Interviewer: The target is a bacterial MaoC-like domain-containing protein: MTDGFAEPGAPVHRLPHAEDYVTGAVHSLGAHRVTAEEIVSFARSYDPQPYHLDAQAGAASFFGGLVASGWHTGAIWMGLYVRAMLEGAKVEGSPGLESLRWHAPVRPGDVLHGRCEVGEIVPNPFRKDLVTVKKLGSLLREGETKPVMTLVLLARMLRRPASTDPTR

The starting minibinder is: MEYYKKMSERDLLKYVVNEALNMKAYGMLDLSDEIHDKLYEIAEKLRKTGNPDEVLEEFKEVWKKLLEENE

In silico complex, binder last:
């Protein structure tokens, strides 16, 4: 049983160049099942607060149980995004995020579905062959309609070579 | 078509400063030390105040030099 992963045919959106992105389009990224072990493992290295490390400390905290670091949820989304959307993609890095917001705690056993909506597409000020595609990411707990985490990623992407550009 | 004519000066400032600093860090853009330092100062002021108006004139000067260096 592979319920903690998107099925083997998990969505793969092959969008190699900037022109392949359509503002407003929403892409499903698949799902990730969160385990207590991964919560503790991530937190041990990157956010070692007691309620991310120990179930009893979590139970004693205002969270009422072990919870994932917010930074861990960002990493979960990034992993789903890379696997679902960056196959063959001509990405040339990113200057960062415009926002990252944590809306709800994430707990052992949660199944998180990733989404990426294509936002504004902005020309690069220094290289005409590059644009920024704003990617509006979210994680939704299975069965819920409100996200537990949202972000806006600025993804630097290549245009198609000029000889194939349909806008001429 | 000049996409940047649709952006406010404040939005353009935020976008350009962050892009220039990251592209320099990734070896995708050459910047003189003077311009690099000024961009860091602008970015830091913007981060601390959240107010692009405080750095807008300095940005405009740097932006002109950036365009000249990357013609």
């Amino acid at each position: 049983m592979t319920d903690g992963f998107a099925e083997p045919g998990a969505p793969v959106h092959r969008l190699p160049h900037a022109e392949d992105y359509v503002t407003g389009a929403v892409h499903s990224l698949g799902a990730h099942r969160v385990t207590a072990e991964e919560i503790v493992s991530f937190a041990r290295s990157y956010d070692p607060q007691p309620y991310h490390l120990d179930a009893q400390a979590g139970a004693a905290s205002f969270f009422g149980g072990l919870v994932a670091s917010g930074w861990h949820t960002g990493a979960i989304w990034m992993g789903l995004y890379v696997r679902a959307m960056l196959e063959g993609a001509k990405v040339e890095g990113s200057p960062g995020l415009e926002s990252l917001r944590w809306h709800a705690p994430v707990r052992p056993g949660d199944v998180l579905h990733g989404r990426c909506e294509v936002g504004e597409i902005v020309p690069n000020p220094f290289r005409k062959d590059l644009v920024t595609v704003k990617k509006l990411g979210s994680l939704l707990r299975e069965g819920e309609t409100k996200p537990v985490m949202t972000l806006v990623l600025l993804a630097r992407m290549l245009r198609r070579p000029a000889s194939t550009d349909p806008t001429r | 078509m000049e996409y940047y004519k649709k952006m406010s000066e404040r939005d353009l400032l935020k976008y350009v400063v962050n892009e220039a600093l990251n592209m320099k860090a990734y070896g995708m853009l050459d910047l003189s030390d003077e311009i690099h330092d000024k961009l860091y100062e602008i970015a830091e002021k913007l981060r601390k105040t959240g107010n692009p108006d405080e750095v807008l004139e300095e940005f405009k000067e740097v932006w002109k030099k950036l365009l000249e260096e990357n013609e």

Designer: Every structure and binding change here comes from a computational model judging predicted interfaces, with nothing measured.

Interviewer: What do the binder mutations Y3N, V16I and E19Y do?

Designer: They are predicted to weaken binding greatly. In the parent, Y3 on helix 1 hydrogen-bonds to target E120. On helix 2, V16 touches target P125, while E19 hydrogen-bonds to target N124 and forms a salt bridge with target R156. The variant has no reliable pose, but losing that charge pair plausibly contributes.

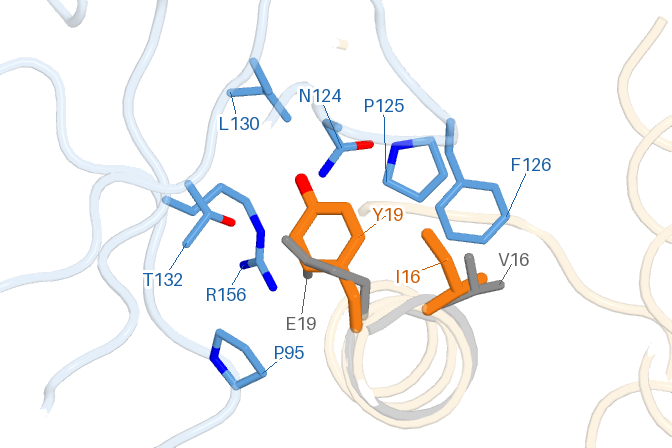
E19Y and V16I overlaid on the parent's pose near target N124, P125 and R156, with old side chains gray, new ones orange and target residues blue. Dashes in these pictures mark polar contacts in a single prediction; the text counts only contacts that most of the models share.

Interviewer: What about Y4W, E19Q and A20E?

Designer: That variant is predicted to bind far worse, and its placement is uncertain. Tryptophan enlarges a side chain lying against target P123 and P125, and glutamine neutralizes the partner of target R156. A20E puts a charge where alanine meets target F126, probably a poor match for that nonpolar ring.

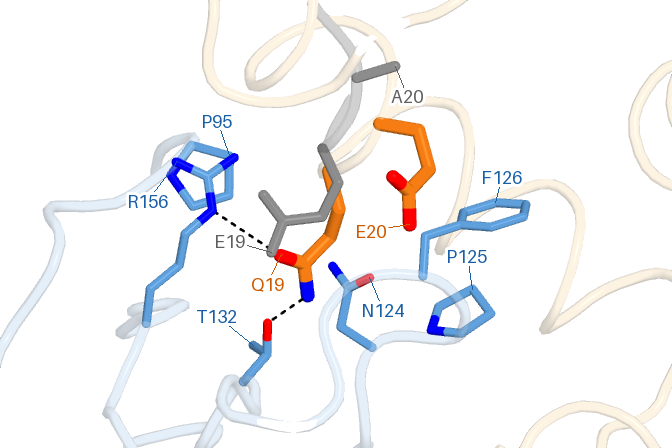
E19Q and A20E beside target N124, F126 and R156.

Interviewer: And M23K with L66N?

Designer: Predicted binding is much weaker. The parent's M23 and L66, on helices 2 and 4, both touch target F126. No dependable pose emerges, but polar replacements would presumably shelter the ring less well.

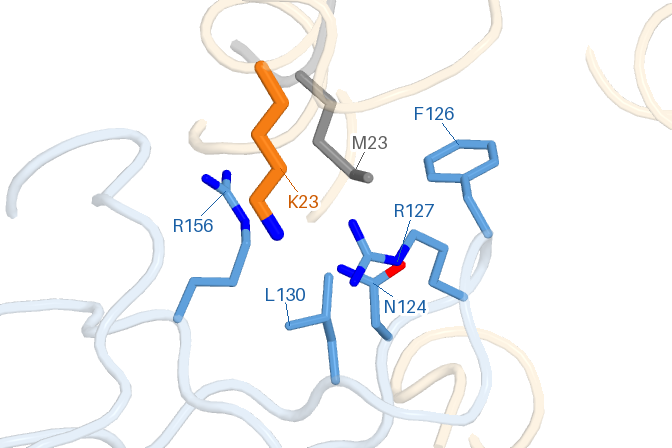
M23K overlaid on the parent's pose near target F126 and R127.

Interviewer: How do Y15L and E19D fare?

Designer: They are predicted to weaken binding. The parent's Y15 lies across target V122 and P125 and hydrogen-bonds to target T132 and the P123 backbone. Leucine cannot make those bonds, and aspartate keeps the charge of E19 with less reach. The new contacts are uncertain.

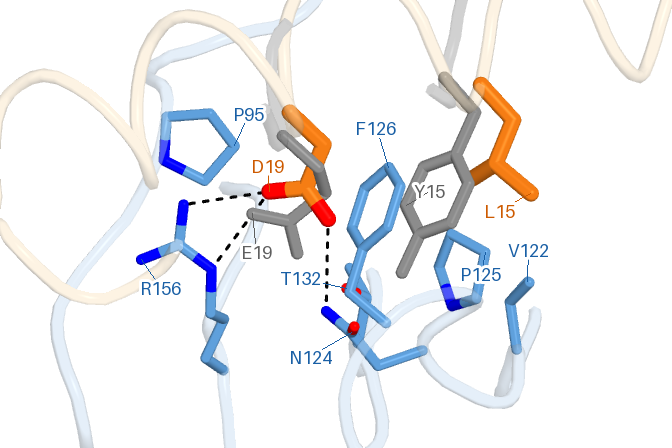
Y15L and E19D near target V122, T132 and R156.

Interviewer: What happens with Y4F and K5D?

Designer: This variant is predicted to bind better and becomes the parent. F4 gives up tyrosine's hydrogen bonding to the target backbone but rests against target P123, N124 and P125, suggesting that the ring suffices. Position 5 has no steady target contact either way, though it could share the credit.

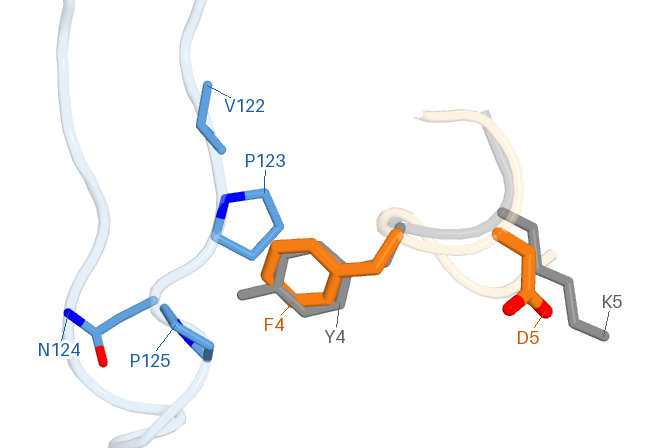
Y4F and K5D with target P123, N124 and P125.

Interviewer: What about M23W and W63M?

Designer: The pair is predicted to weaken binding sharply, leaving no trustworthy pose. Both parent residues touch target F126, and W63 also meets target P125. Moving the bulky ring from helix 4 to helix 2 may distort the pocket around them.

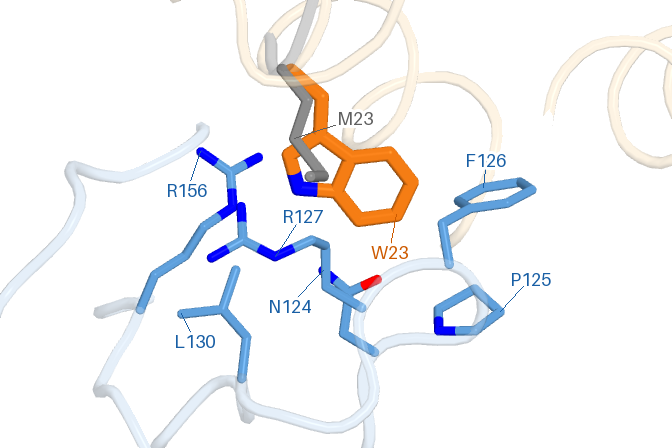
M23W beside target F126 and R127.

Interviewer: And M28Q, R47E and N70M?

Designer: That combination is predicted to bind far worse. The parent's loop residue M28 touches target E92 and R156, N70 grazes target F126, and R47 has no steady target contact. The variant cannot be placed reliably, and these contacts don't explain the drop.

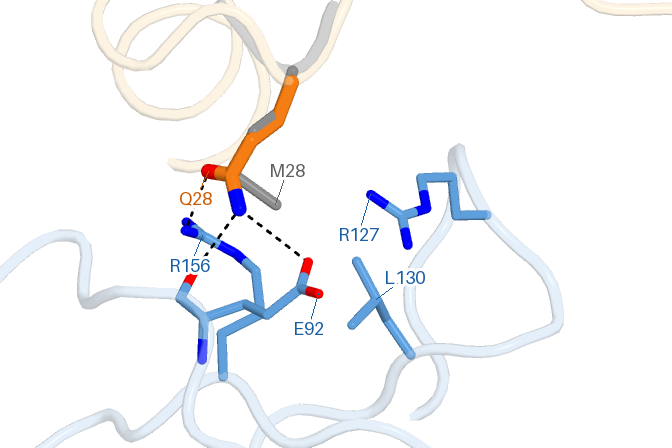
M28Q near target E92 and R156.

Interviewer: What comes of E19Q, M23Y and L29I?

Designer: Binding is predicted to be much weaker, with an unresolved pose. The charge facing target R156 disappears while two binder side chains against target F126 change shape. Either could be costly.

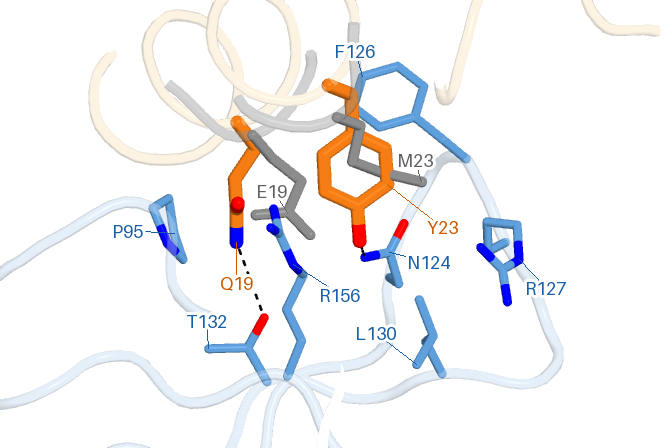
M23Y and E19Q around target N124, F126 and R156.

Interviewer: Suppose M28Q comes with E34P?

Designer: Then the design is predicted to bind better, and both mutations carry forward. Q28 replaces methionine's packing with hydrogen bonds to target R156 and the E92 backbone. P34, on helix 3, makes no steady target contact but may stiffen the nearby backbone. Binder V16 and H36 gain contact with target F126, while Y15 loses target T132. Neither mutation can be credited alone.

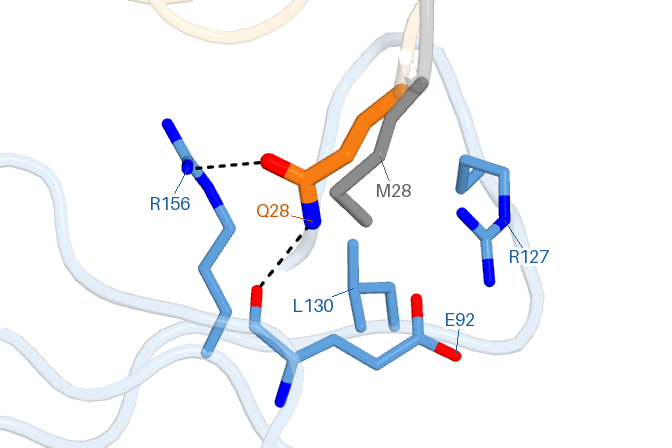
M28Q with target E92, R127 and R156.

Interviewer: How about P52V, L67K and N70M?

Designer: These helix 4 mutations are predicted to strengthen binding, giving a new parent. Where N70 touches only target K128, the longer, nonpolar M70 also reaches target F126 and R127. Binder K6 gains a salt bridge to target E120, and L66 meets target F126. Positions 52 and 67 have no steady target contact but could help indirectly.

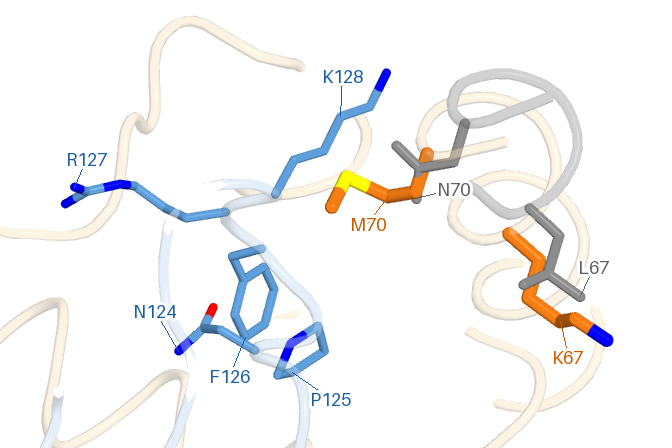
N70M and L67K with target F126, R127 and K128.

Interviewer: What do Y3V, E19Y and L29F give?

Designer: A variant predicted to bind far worse, with no convincing pose. Valine cannot hydrogen-bond to target E120 as Y3 does, and tyrosine cannot form the salt bridge to target R156. Phenylalanine in the binder's loop may also crowd target F126.

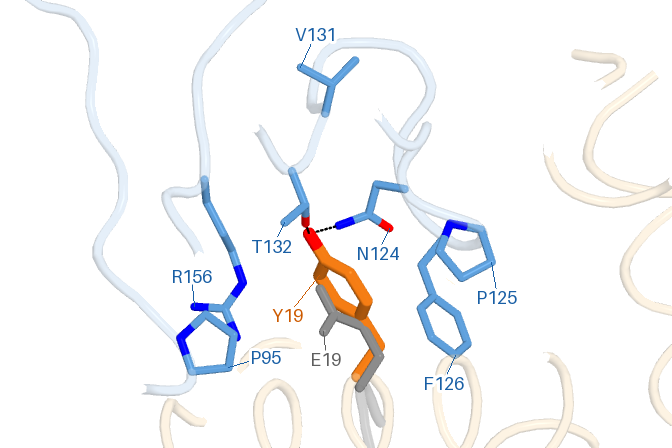
E19Y near target N124, F126 and R156.

Interviewer: And F4Y with L39F?

Designer: Together they are predicted to weaken binding greatly. Y4 regains a hydrogen bond to the target P123 backbone, and F39 on helix 3 touches target F126 as leucine does. However, binder K6 loses its bridge to target E120, and L66 loses target F126. An added hydrogen bond need not offset disturbances elsewhere.

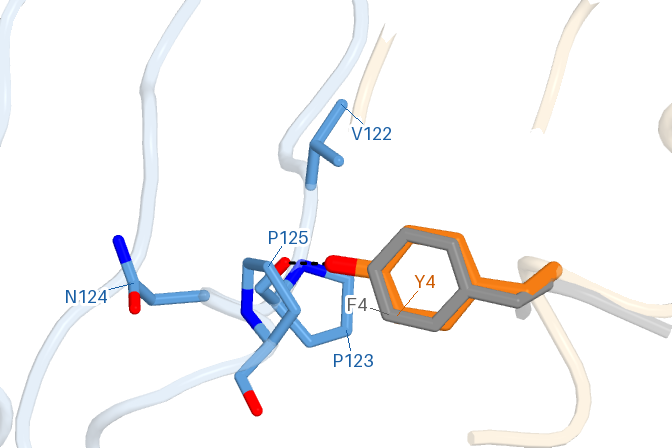
F4Y beside target V122, P123 and P125.

Interviewer: What about Y15W and A20L?

Designer: This one is predicted to bind much worse. The parent's Y15 sits against target V122 and P125, and A20 against target F126. Both replacements are larger, so crowding is plausible, though there is no reliable pose to show it.

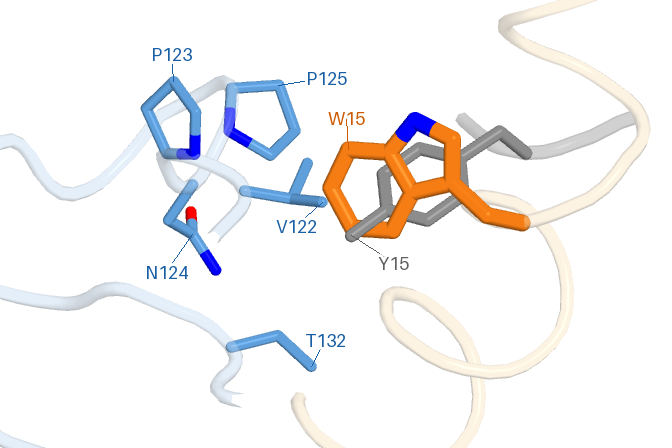
Y15W near target V122, P125 and T132.

Interviewer: How do Y3I, M23W and L29R turn out?

Designer: Predicted binding weakens steeply, and the new contacts are unclear. Isoleucine lacks the hydroxyl that reaches target E120, while the other mutations bring bulk and charge to binder positions bordering target F126, which may tolerate neither.

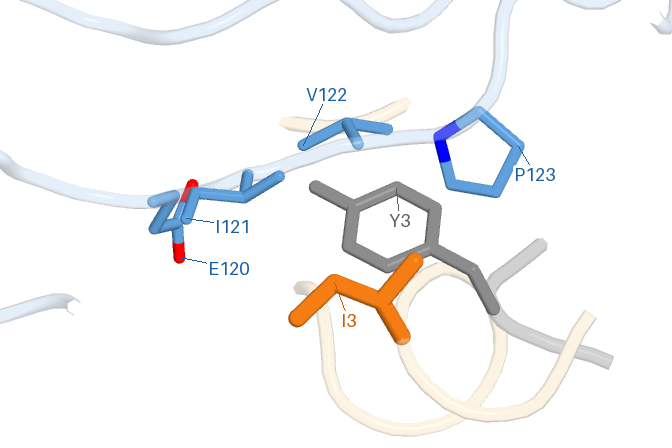
Y3I beside target E120, V122 and P123.

Interviewer: And Y15M, E19A and E71D?

Designer: The variant is predicted to bind far worse. M15 keeps target P125 but loses V122. A19 touches only target F126, giving up the bonds to target N124 and R156. At the binder's tail, D71 loses a faint contact with target K128, probably the smallest of these costs.

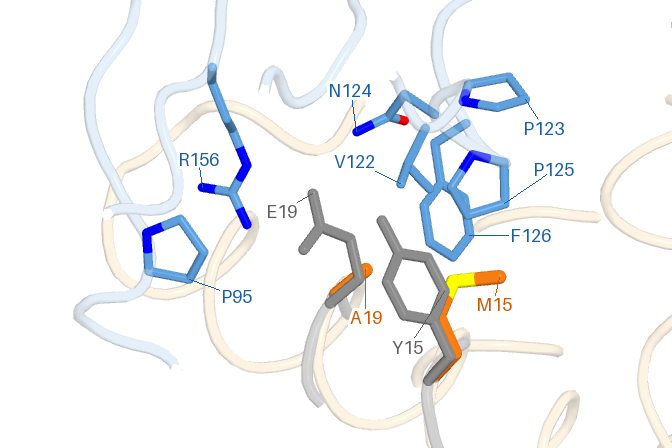
E19A and Y15M with target V122, N124, P125 and R156.

Interviewer: What follows from V16L and L66Y?

Designer: They are predicted to weaken binding substantially. Both positions keep target P125 but lose F126, and binder M70 loses target F126 and R127. Y66 adds a hydrogen bond to the target P125 backbone, apparently too little to make up for uncovering the ring.

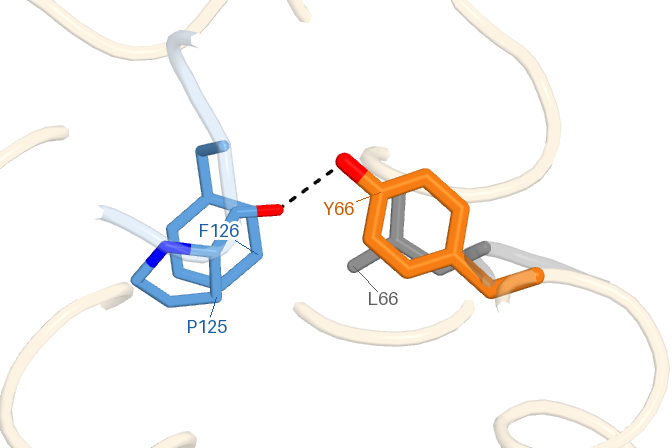
L66Y beside target P125 and F126.

Interviewer: What if V16L comes with Y3N?

Designer: That design is also predicted to bind much worse. The short N3 touches only target V122, losing P123 and the hydrogen bond to E120. L16 again misses target F126, hinting that valine fits better. Binder E69 gains a backbone hydrogen bond with target K128, which doesn't compensate.

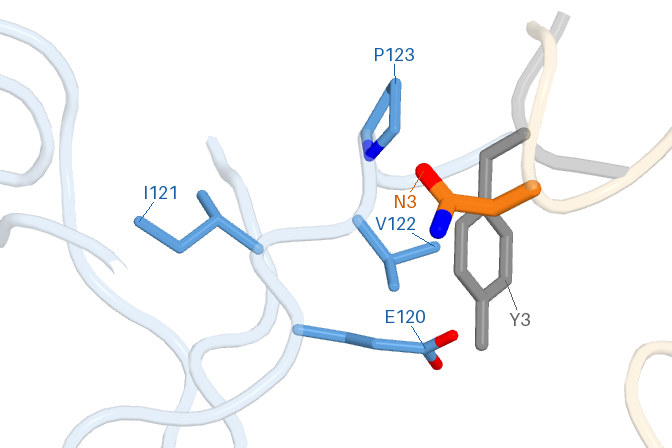
Y3N near target E120, V122 and P123, with the parent overlaid on the variant's pose.

Interviewer: How about Q28M, D37A and L39M?

Designer: The trio is predicted to strengthen binding and is kept. M28 gives up glutamine's hydrogen bonds and only brushes the target, so those bonds seem dispensable. Flexible M39 maintains contact with target F126, while position 37 has no steady target contact. Binder M23 gains target R127 and M70 gains target P125, suggesting a closer fit around that loop.

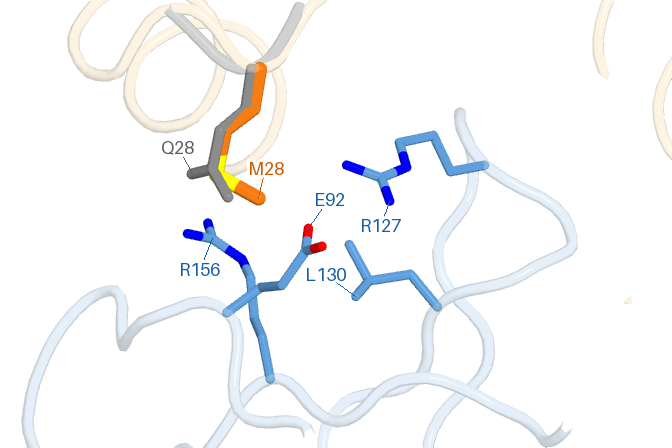
Q28M with target E92, R127, L130 and R156.

Interviewer: And V16W, E19Q and H36M?

Designer: Binding is predicted to be far weaker, without a settled pose. The parent's H36, on helix 3, touches target F126 and hydrogen-bonds to its backbone, a bond methionine is unlikely to replace. Glutamine removes the charge facing target R156, and tryptophan may overfill valine's space beside target P125 and F126.

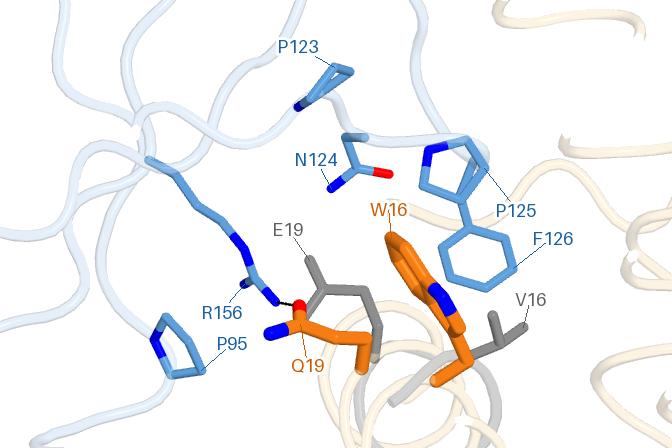
E19Q and V16W near target P125, F126 and R156.

Interviewer: Which design is best overall?

Designer: The one carrying Y4F, K5D, E34P, D37A, L39M, P52V, L67K and N70M, with position 28 back to methionine. It is predicted to bind far better than the start, through a confidently modelled interface.

Its sequence is: MEYFDKMSERDLLKYVVNEALNMKAYGMLDLSDPIHAKMYEIAEKLRKTGNVDEVLEEFKEVWKKLKEEME

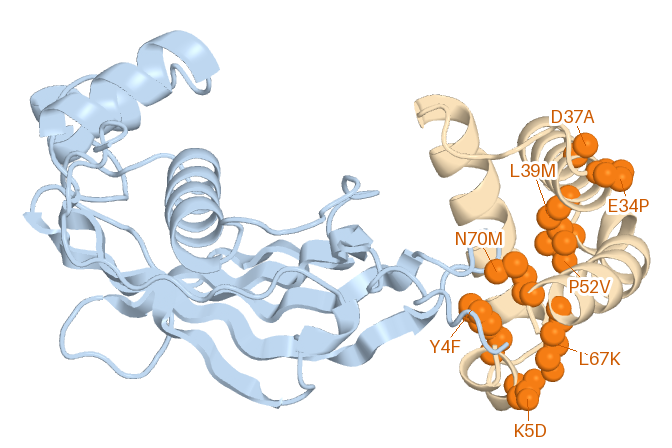
The final complex, with the target pale blue, the binder pale orange and side chains that differ from the start as orange spheres.

Interviewer: What does this target want from a binder?

Designer: The predictions favor a close, mostly nonpolar pocket around target P125 and F126. The binder builds it from compact V16 and A20, aliphatic L29 and L66, aromatic W63, and flexible M23, M39 and M70. Its Y3, F4 and Y15 rings cover the target stretch from V122 to P125.

They also favor keeping the polar anchors: Y3 to target E120, H36 to the target F126 backbone, and especially E19 to target N124 and R156. Every variant that replaces E19 is predicted to bind worse.

Because the mutations come in groups, preferences at single positions remain inferences. Still, the predictions argue against shortening or neutralizing E19, removing the Y3 ring, or bringing charges or bulkier side chains into the pocket around target F126.